# Editing a nanobody against a MIP18 family-like protein

The target is a MIP18 family-like domain-containing protein from Chloroflexota: MKTQLKERKMDEQKVIQALSQVEHPEIGSTLVDLGMVKDIQVEGDHVSLKLVLPMLGIPPAIRDYMINSLQQAVADQGVKVQVALAEMTPQERQRFFMMEQQNWKG

The starting binder is a nanobody: QVKLEESGGGLVQAGGSLRLSCAASGRTFSIFAMGWFRQTPGKERELVAAIRLFSGSGHYADSVKGRFTISRDNAKSTVYLQMNSLKPEDTAVYYCAAREGREPYRYWGPGTQVTVSS

The predicted pose of the binder on its target:
Amino acid sequence: MKTQLKERKMDEQKVIQALSQVEHPEIGSTLVDLGMVKDIQVEGDHVSLKLVLPMLGIPPAIRDYMINSLQQAVADQGVKVQVALAEMTPQERQRFFMMEQQNWKG
Amino acid sequence: QVKLEESGGGLVQAGGSLRLSCAASGRTFSIFAMGWFRQTPGKERELVAAIRLFSGSGHYADSVKGRFTISRDNAKSTVYLQMNSLKPEDTAVYYCAAREGREPYRYWGPGTQVTVSS
Repeated sequence: MKTQLKERKMDEQKVIQALSQVEHPEIGSTLVDLGMVKDIQVEGDHVSLKLVLPMLGIPPAIRDYMINSLQQAVADQGVKVQVALAEMTPQERQRFFMMEQQNWKG
Repeated sequence: QVKLEESGGGLVQAGGSLRLSCAASGRTFSIFAMGWFRQTPGKERELVAAIRLFSGSGHYADSVKGRFTISRDNAKSTVYLQMNSLKPEDTAVYYCAAREGREPYRYWGPGTQVTVSS
């Protein structure tokens, strides 16, 4: 019992760490640090999270790229990712744009 | 795999305005940023403005801040450069460019001449 619970907690930590390392395809920062990934919950062989977008109307291809990146990050662990979409608050959006400017490339 | 075509260049008097357009076609799904560069004879291309297609956020060279505005229409795969209060020193060939993710700009248009007369 204790060994199985410790191993499950270790597997959960590995999944959360892998998802937290996923970077934005354009911005030199992780999705978590940009405030774009929240509420990661690991349950067995699947994980749920929120992908929080700075605005409506972002290109679907870029949104799908990010979702696929999150899925690929944990694919070798046999975990499926379920993504719920959400929109940033005004304060979250302000911080996101500040970080975006700090990570601008030429 | 990606083609860029500029339009809207030409001759304009100092103080005037032009709007450049750049249409992207082909495999555009991996293009996350586009920009405008300009070049005069004997000099290297310089960045004028760039835009992230994800956010619509623009970035500008100091020499054009407050005068030029970059924007995008993702449905048309098109980026625009609105150039106001033009000066003779803005005379150059303007190139549209695109890049995948954080890689260097890989795709370039053929360029359009902008000439600003005094």

Residues are numbered sequentially along each chain, without an antibody numbering scheme. All structures and binding effects described here are computed predictions, not measurements.

The site includes a target loop from E23 to I27, a hydrophobic patch around I58, I62 and M66, and a C-terminal stretch bearing E100 and W104. The nanobody meets it with all three CDR loops and a little framework. Each mutant is compared with the parent, the best design so far.

## G101T

Binder G101, in CDR3, only grazes target P25 and E26. Threonine here is predicted to be beneficial, and this mutant becomes the parent. The new residue hydrogen-bonds to target E26 and the P25 backbone and rests against P25 and Y65, probably filling space that glycine leaves empty.

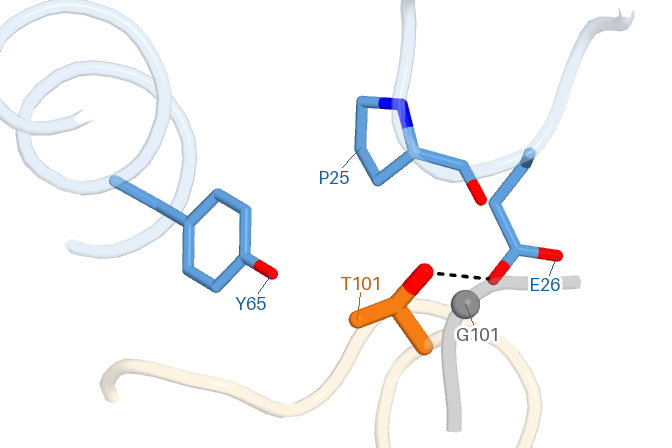
G101T beside target P25, E26 and Y65, with the old side chain gray, the new one orange and target residues blue. Only one of the repeated predictions is pictured each time, with dashes for its possible hydrogen bonds; the description keeps to bonds found in a majority of the models.

## R102E

This edit reverses the charge of CDR3 residue R102, which lies against target P25, hydrogen-bonds to the P25 backbone and to E26, and sits near K105. The change is predicted to be strongly deleterious. No reliable binding arrangement emerges, perhaps because target E23 and E26 repel another carboxylate.

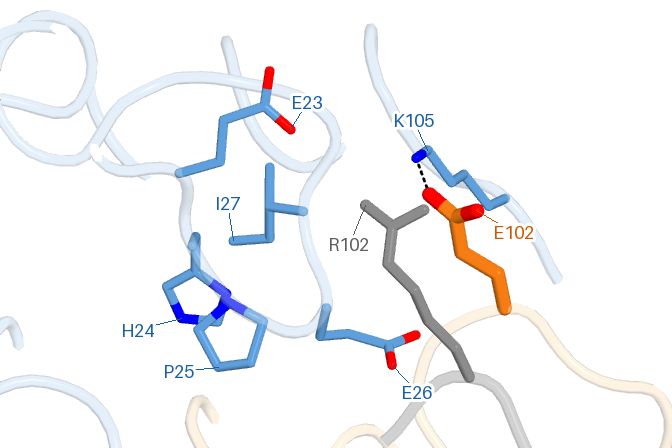
R102E with target E23 through I27 and K105.

## R52Y

In CDR2, R52 forms a salt bridge with target E100 and leans on W104. The predicted effect of tyrosine is neutral, so the parent stays. The ring touches target E26, I27, E100 and W104, with a hydrogen bond to the K105 backbone. Broader packing may offset the lost charge pairing.

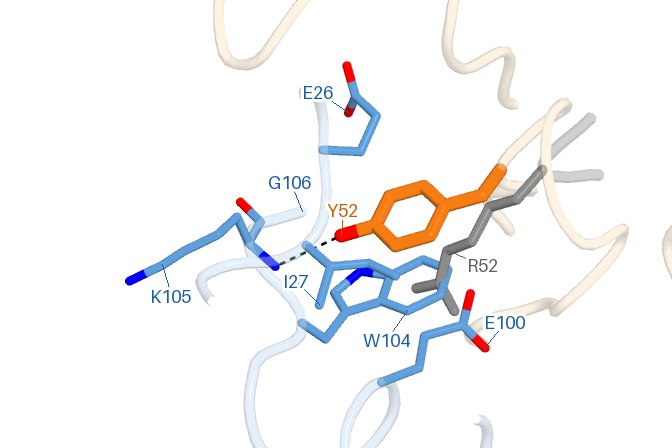
R52Y among target E26, I27, E100, W104, K105 and G106.

## L53I

Binder L53, in CDR2, brushes target I58, P59 and I62. Swapping it for its isomer is predicted to be deleterious, and the complex can no longer be modelled with confidence. Such light contacts do not explain this, although isoleucine's branching near the backbone might disturb the loop.

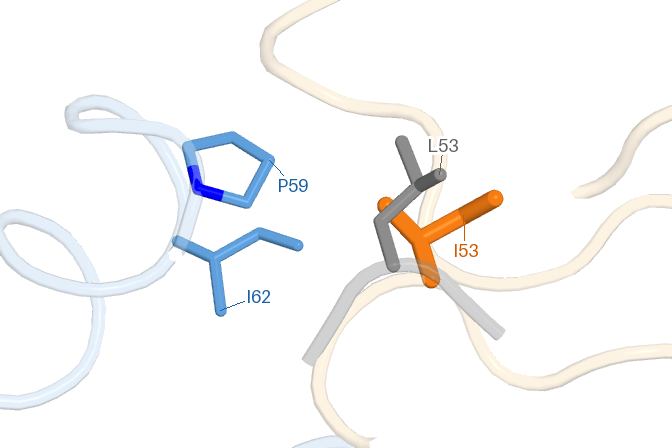
L53I near target P59 and I62.

## A33S, R52Y and T101L

Binder A33, in CDR1, has no stable contact, R52 pairs with target E100, and T101 bonds to the target's P25–E26 segment. Together these edits are predicted to be strongly beneficial, and all three enter the parent.

The nanobody shifts, and its F32 loses contacts. S33 hydrogen-bonds to target E26, while Y52 touches E26, I27, E100 and W104 and bonds to the E100 backbone. L101 nestles against target P25, E26, I62 and Y65. Better hydrophobic packing alongside a new partner for E26 is a plausible reason, but this mutant cannot apportion the credit.

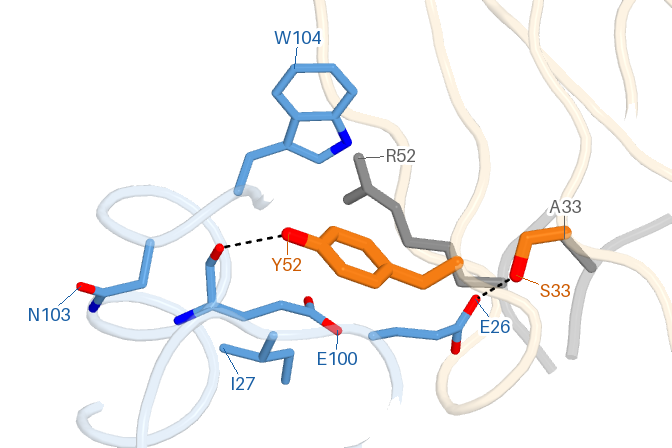
R52Y and A33S with target E26, I27, E100, N103 and W104.

## S33K, A50I and Y52H

Binder S33 bonds to target E26, A50 in CDR2 touches W104, and Y52 spans both. The combination is predicted to be strongly deleterious. K33 gains a salt bridge with target E26 and I50 still meets W104, but H52 loses E26, I27 and the backbone bond to E100. Crowding near the tryptophan could contribute, since K33 now presses on it too.

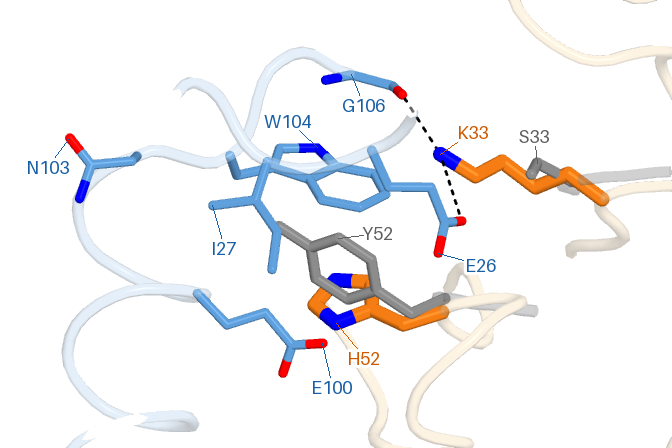
Y52H and S33K with target E26, I27, E100, N103, W104 and G106.

## F54L, S57D and Y105F

In CDR2, F54 sits among target H24, M36, L53, P54, I58, I62, M66 and F96, and S57 hydrogen-bonds to E100. Binder Y105, in CDR3, skims W104. This trio is predicted to be highly deleterious. L54 no longer reaches target L53 or F96, D57 puts a negative charge beside E100, and F105 makes no lasting contact. An underfilled pocket and charge repulsion are both plausible causes.

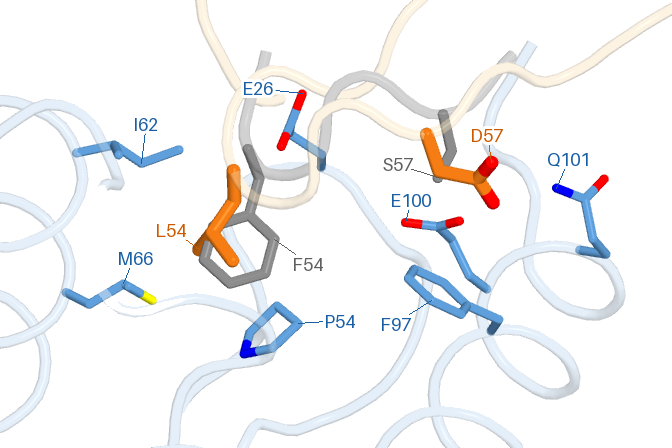
F54L and S57D with target E26, P54, I62, M66, F97, E100 and Q101.

## S33H

Here the binder serine that bonds to target E26 is changed alone. Histidine is predicted to be deleterious. It keeps that bond and adds contact with W104, yet CDR3 loses hydrogen bonds to the backbone of target K105 and P25. The ring may be nudging the neighboring loop aside.

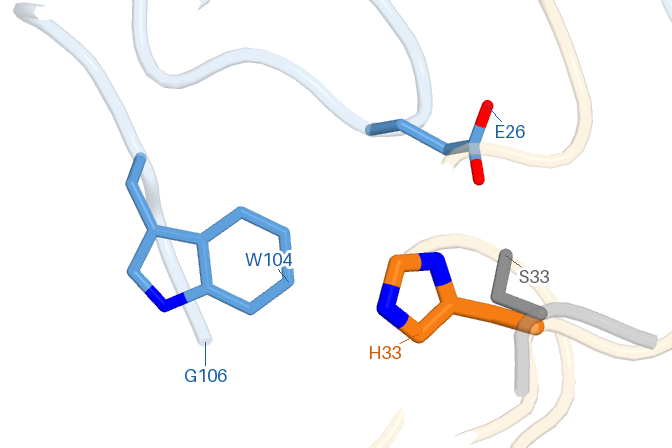
S33H with target E26, W104 and G106.

## F54D, G58S and L101N

Binder F54 occupies the hydrophobic pocket, G58 in CDR2 bonds through its backbone to target Q101, and L101 covers P25, I62 and Y65. The predicted effect is severely deleterious, with no dependable model of the complex. Putting polar groups on two largely nonpolar surfaces is the likely problem, though the serine may also matter.

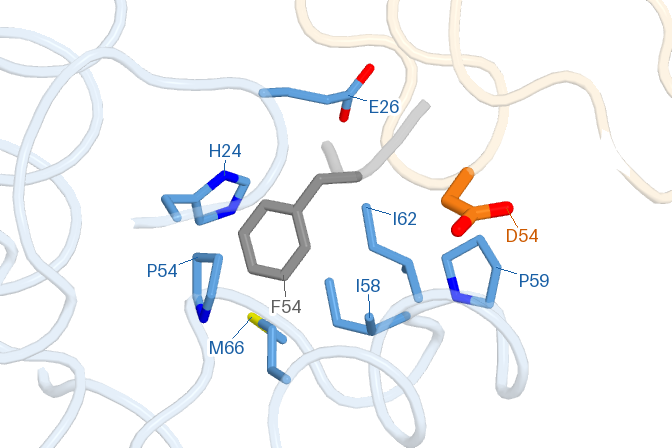
F54D, with the mutant laid onto the parent's pose, among target H24, E26, P54, I58, P59, I62 and M66.

## Y52R

Binder Y52, which touches target E26, I27, E100 and W104, reverts to arginine. This is predicted to be deleterious. Arginine reaches the same residues and restores the E100 salt bridge, but binder L47 loses target W104 and binder R102 loses its backbone bond to P25. Since the two residues tied earlier, tyrosine's advantage seems to depend on S33, L101 or the shifted pose.

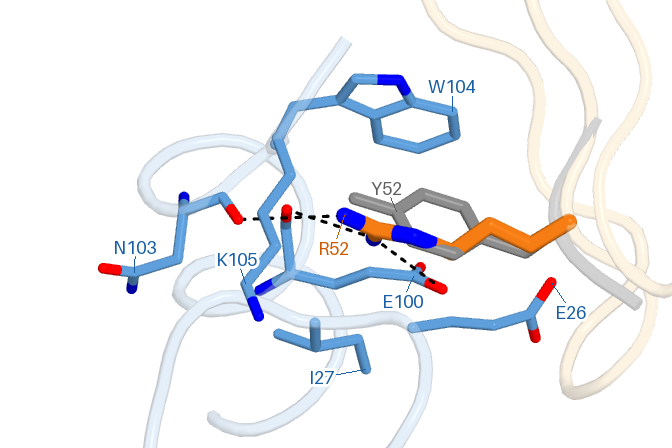
Y52R with target E26, I27, E100, N103, W104 and K105.

## Y52H, S55Q and G58D

Within CDR2, Y52 and S55 both hydrogen-bond to target E100, and the G58 backbone bonds to Q101. Replacing all three is predicted to be strongly deleterious, and the nanobody's placement becomes uncertain. The edits may disrupt this network while adding an acid near E100, but their effects cannot be separated.

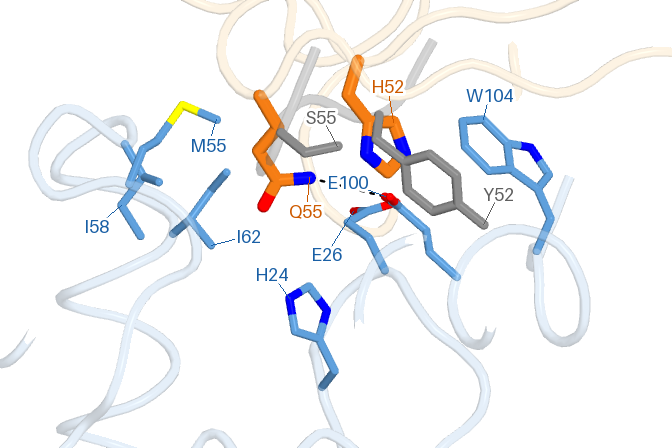
Y52H and S55Q with target H24, E26, M55, I58, I62, E100 and W104.

## S57Y

Binder S57 offers its hydroxyl to target E100. A tyrosine in its place is predicted to be strongly deleterious. The ring lies against target E100 and Q101 without that hydrogen bond, and binder Y52 loses its bond to the E100 backbone. The space probably suits only a small side chain.

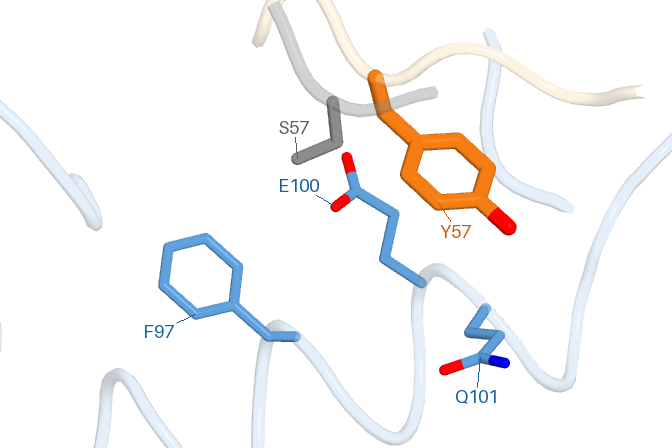
S57Y beside target F97, E100 and Q101.

## Y52N, L53Y and S57F

Binder Y52 and S57 bond to target E100, while the binder's L53 backbone bonds to E26. Changing them together is predicted to be deleterious. N52 bonds to target E100, Y53 meets P59 and I62, and F57 touches E100, Q101 and W104. However, binder positions 33, 53 and 54 all lose their hydrogen bonds to target E26, which may outweigh the new packing.

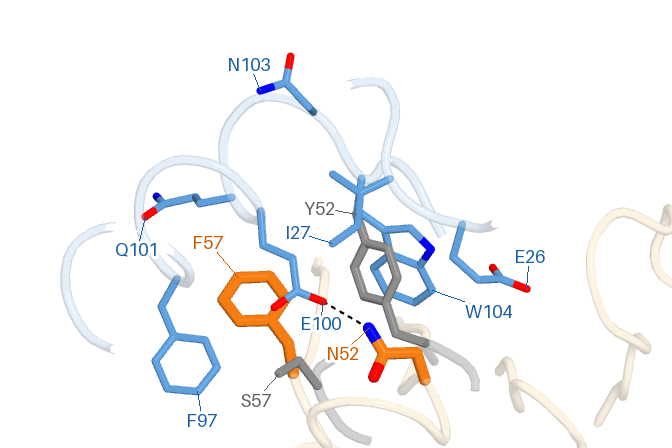
Y52N and S57F with target E26, I27, F97, E100, Q101, N103 and W104.

## R102I

In the current parent, R102 forms a salt bridge with target E23, shares a backbone bond with P25, and lies against P25 and Y65, near K105. Isoleucine is predicted to be deleterious. It keeps the packing but neither polar link. Together with R102E, this suggests that positive charge is useful here despite the nearby lysine.

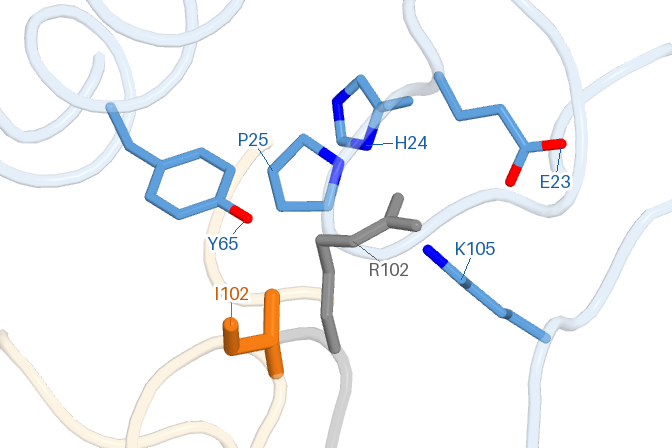
R102I with target E23, H24, P25, Y65 and K105.

## H59V

Binder H59, in CDR2, rests on target W104. Valine is predicted to be beneficial and is carried into the parent. It touches the same tryptophan, so the contacts alone do not explain the gain. A compact nonpolar group may simply sit more comfortably against the indole ring.

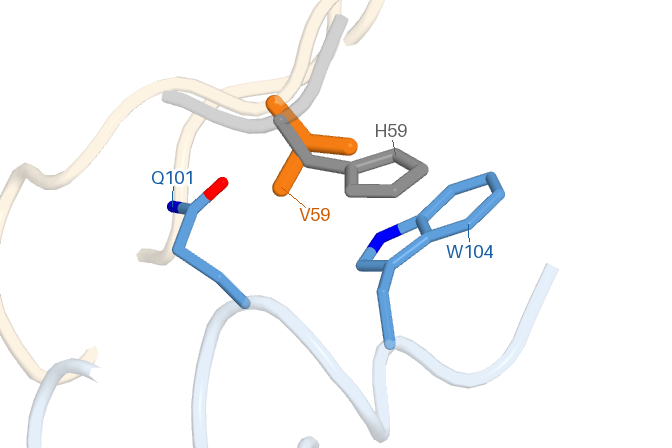
H59V near target Q101 and W104.

## R106K

Binder R106, in CDR3, has no persistent contact with the target. The swap to lysine is predicted to be neutral and is not kept. Lysine makes no stable contact either, and preserving the charge away from the interface probably changes little.

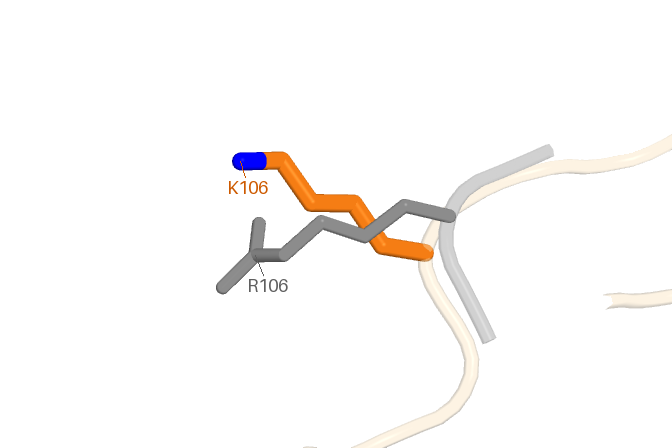
R106K, with no target residue close enough to draw.

## S57H

Binder S57, the partner of target E100, now becomes histidine. The prediction is a strongly deleterious effect. Histidine still hydrogen-bonds to E100 and also touches target F97, while binder R99 loses its bond to the K105 backbone. As with tyrosine, bulk is the likely difficulty, and keeping a hydrogen bond does not compensate.

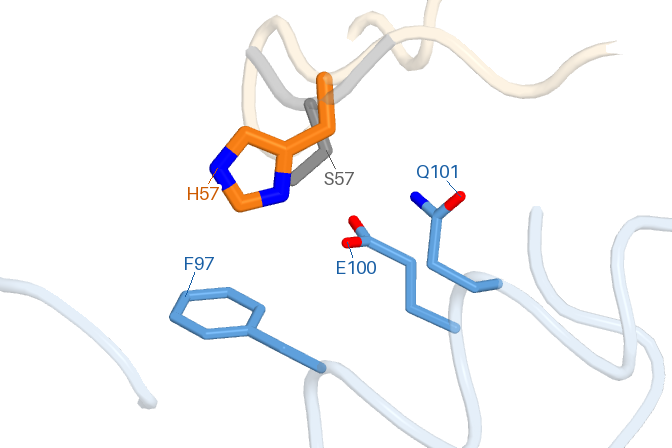
S57H beside target F97, E100 and Q101.

## A50L

Binder A50 meets target W104 with just a methyl group. Enlarging it to leucine is predicted to be deleterious. The tryptophan contact remains, but binder F54 loses target L53, and binder R99 trades the K105 backbone for that of E26. The extra volume may push the partners slightly out of alignment.

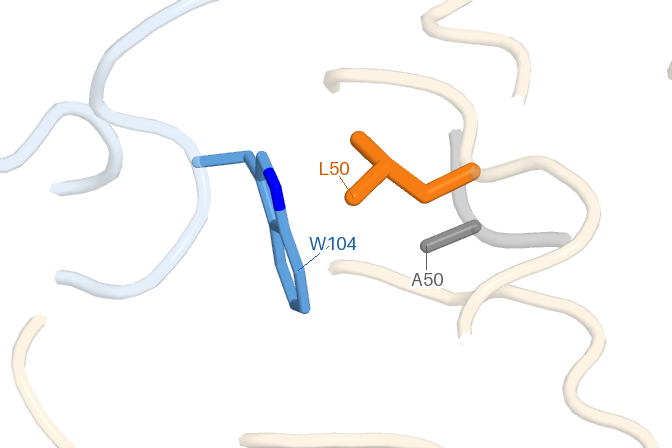
A50L against target W104.

## The final design

The best design carries A33S, R52Y, H59V and G101L, the last reached by way of threonine. Its interface is modelled with confidence, and it is predicted to bind far better than the starting nanobody.

Its sequence is: QVKLEESGGGLVQAGGSLRLSCAASGRTFSIFSMGWFRQTPGKERELVAAIYLFSGSGVYADSVKGRFTISRDNAKSTVYLQMNSLKPEDTAVYYCAARELREPYRYWGPGTQVTVSS

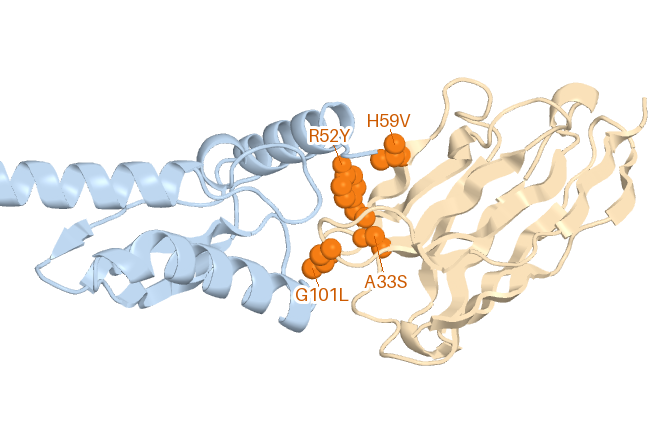
The whole final complex, with the target pale blue, the binder pale orange and side chains that differ from the start as orange spheres.

## What this target wants

The predictions favor a hydrophobic core centered on binder F54, in the pocket lined by target M36, I58, I62, M66 and F96. Binder L101 covers target P25, I62 and Y65, and Y52 spans I27 and W104. Positions 54 and 101 were changed away from these residues only in combinations, so their individual importance is less certain. At binder position 53, leucine is preferred to isoleucine.

Around that core, the predictions favor small hydrogen-bonding residues: binder S33 for target E26, and S55 and S57 for E100. Binder R102 supplies a positive charge for target E23, while compact nonpolar residues, A50 and V59, suit W104.

The changes to avoid are bulky side chains at binder positions 33, 50 and 57, acids near the target's glutamates, and probably polar groups in the hydrophobic core. An added contact or salt bridge is not enough for a predicted gain, particularly when neighboring hydrogen bonds are lost.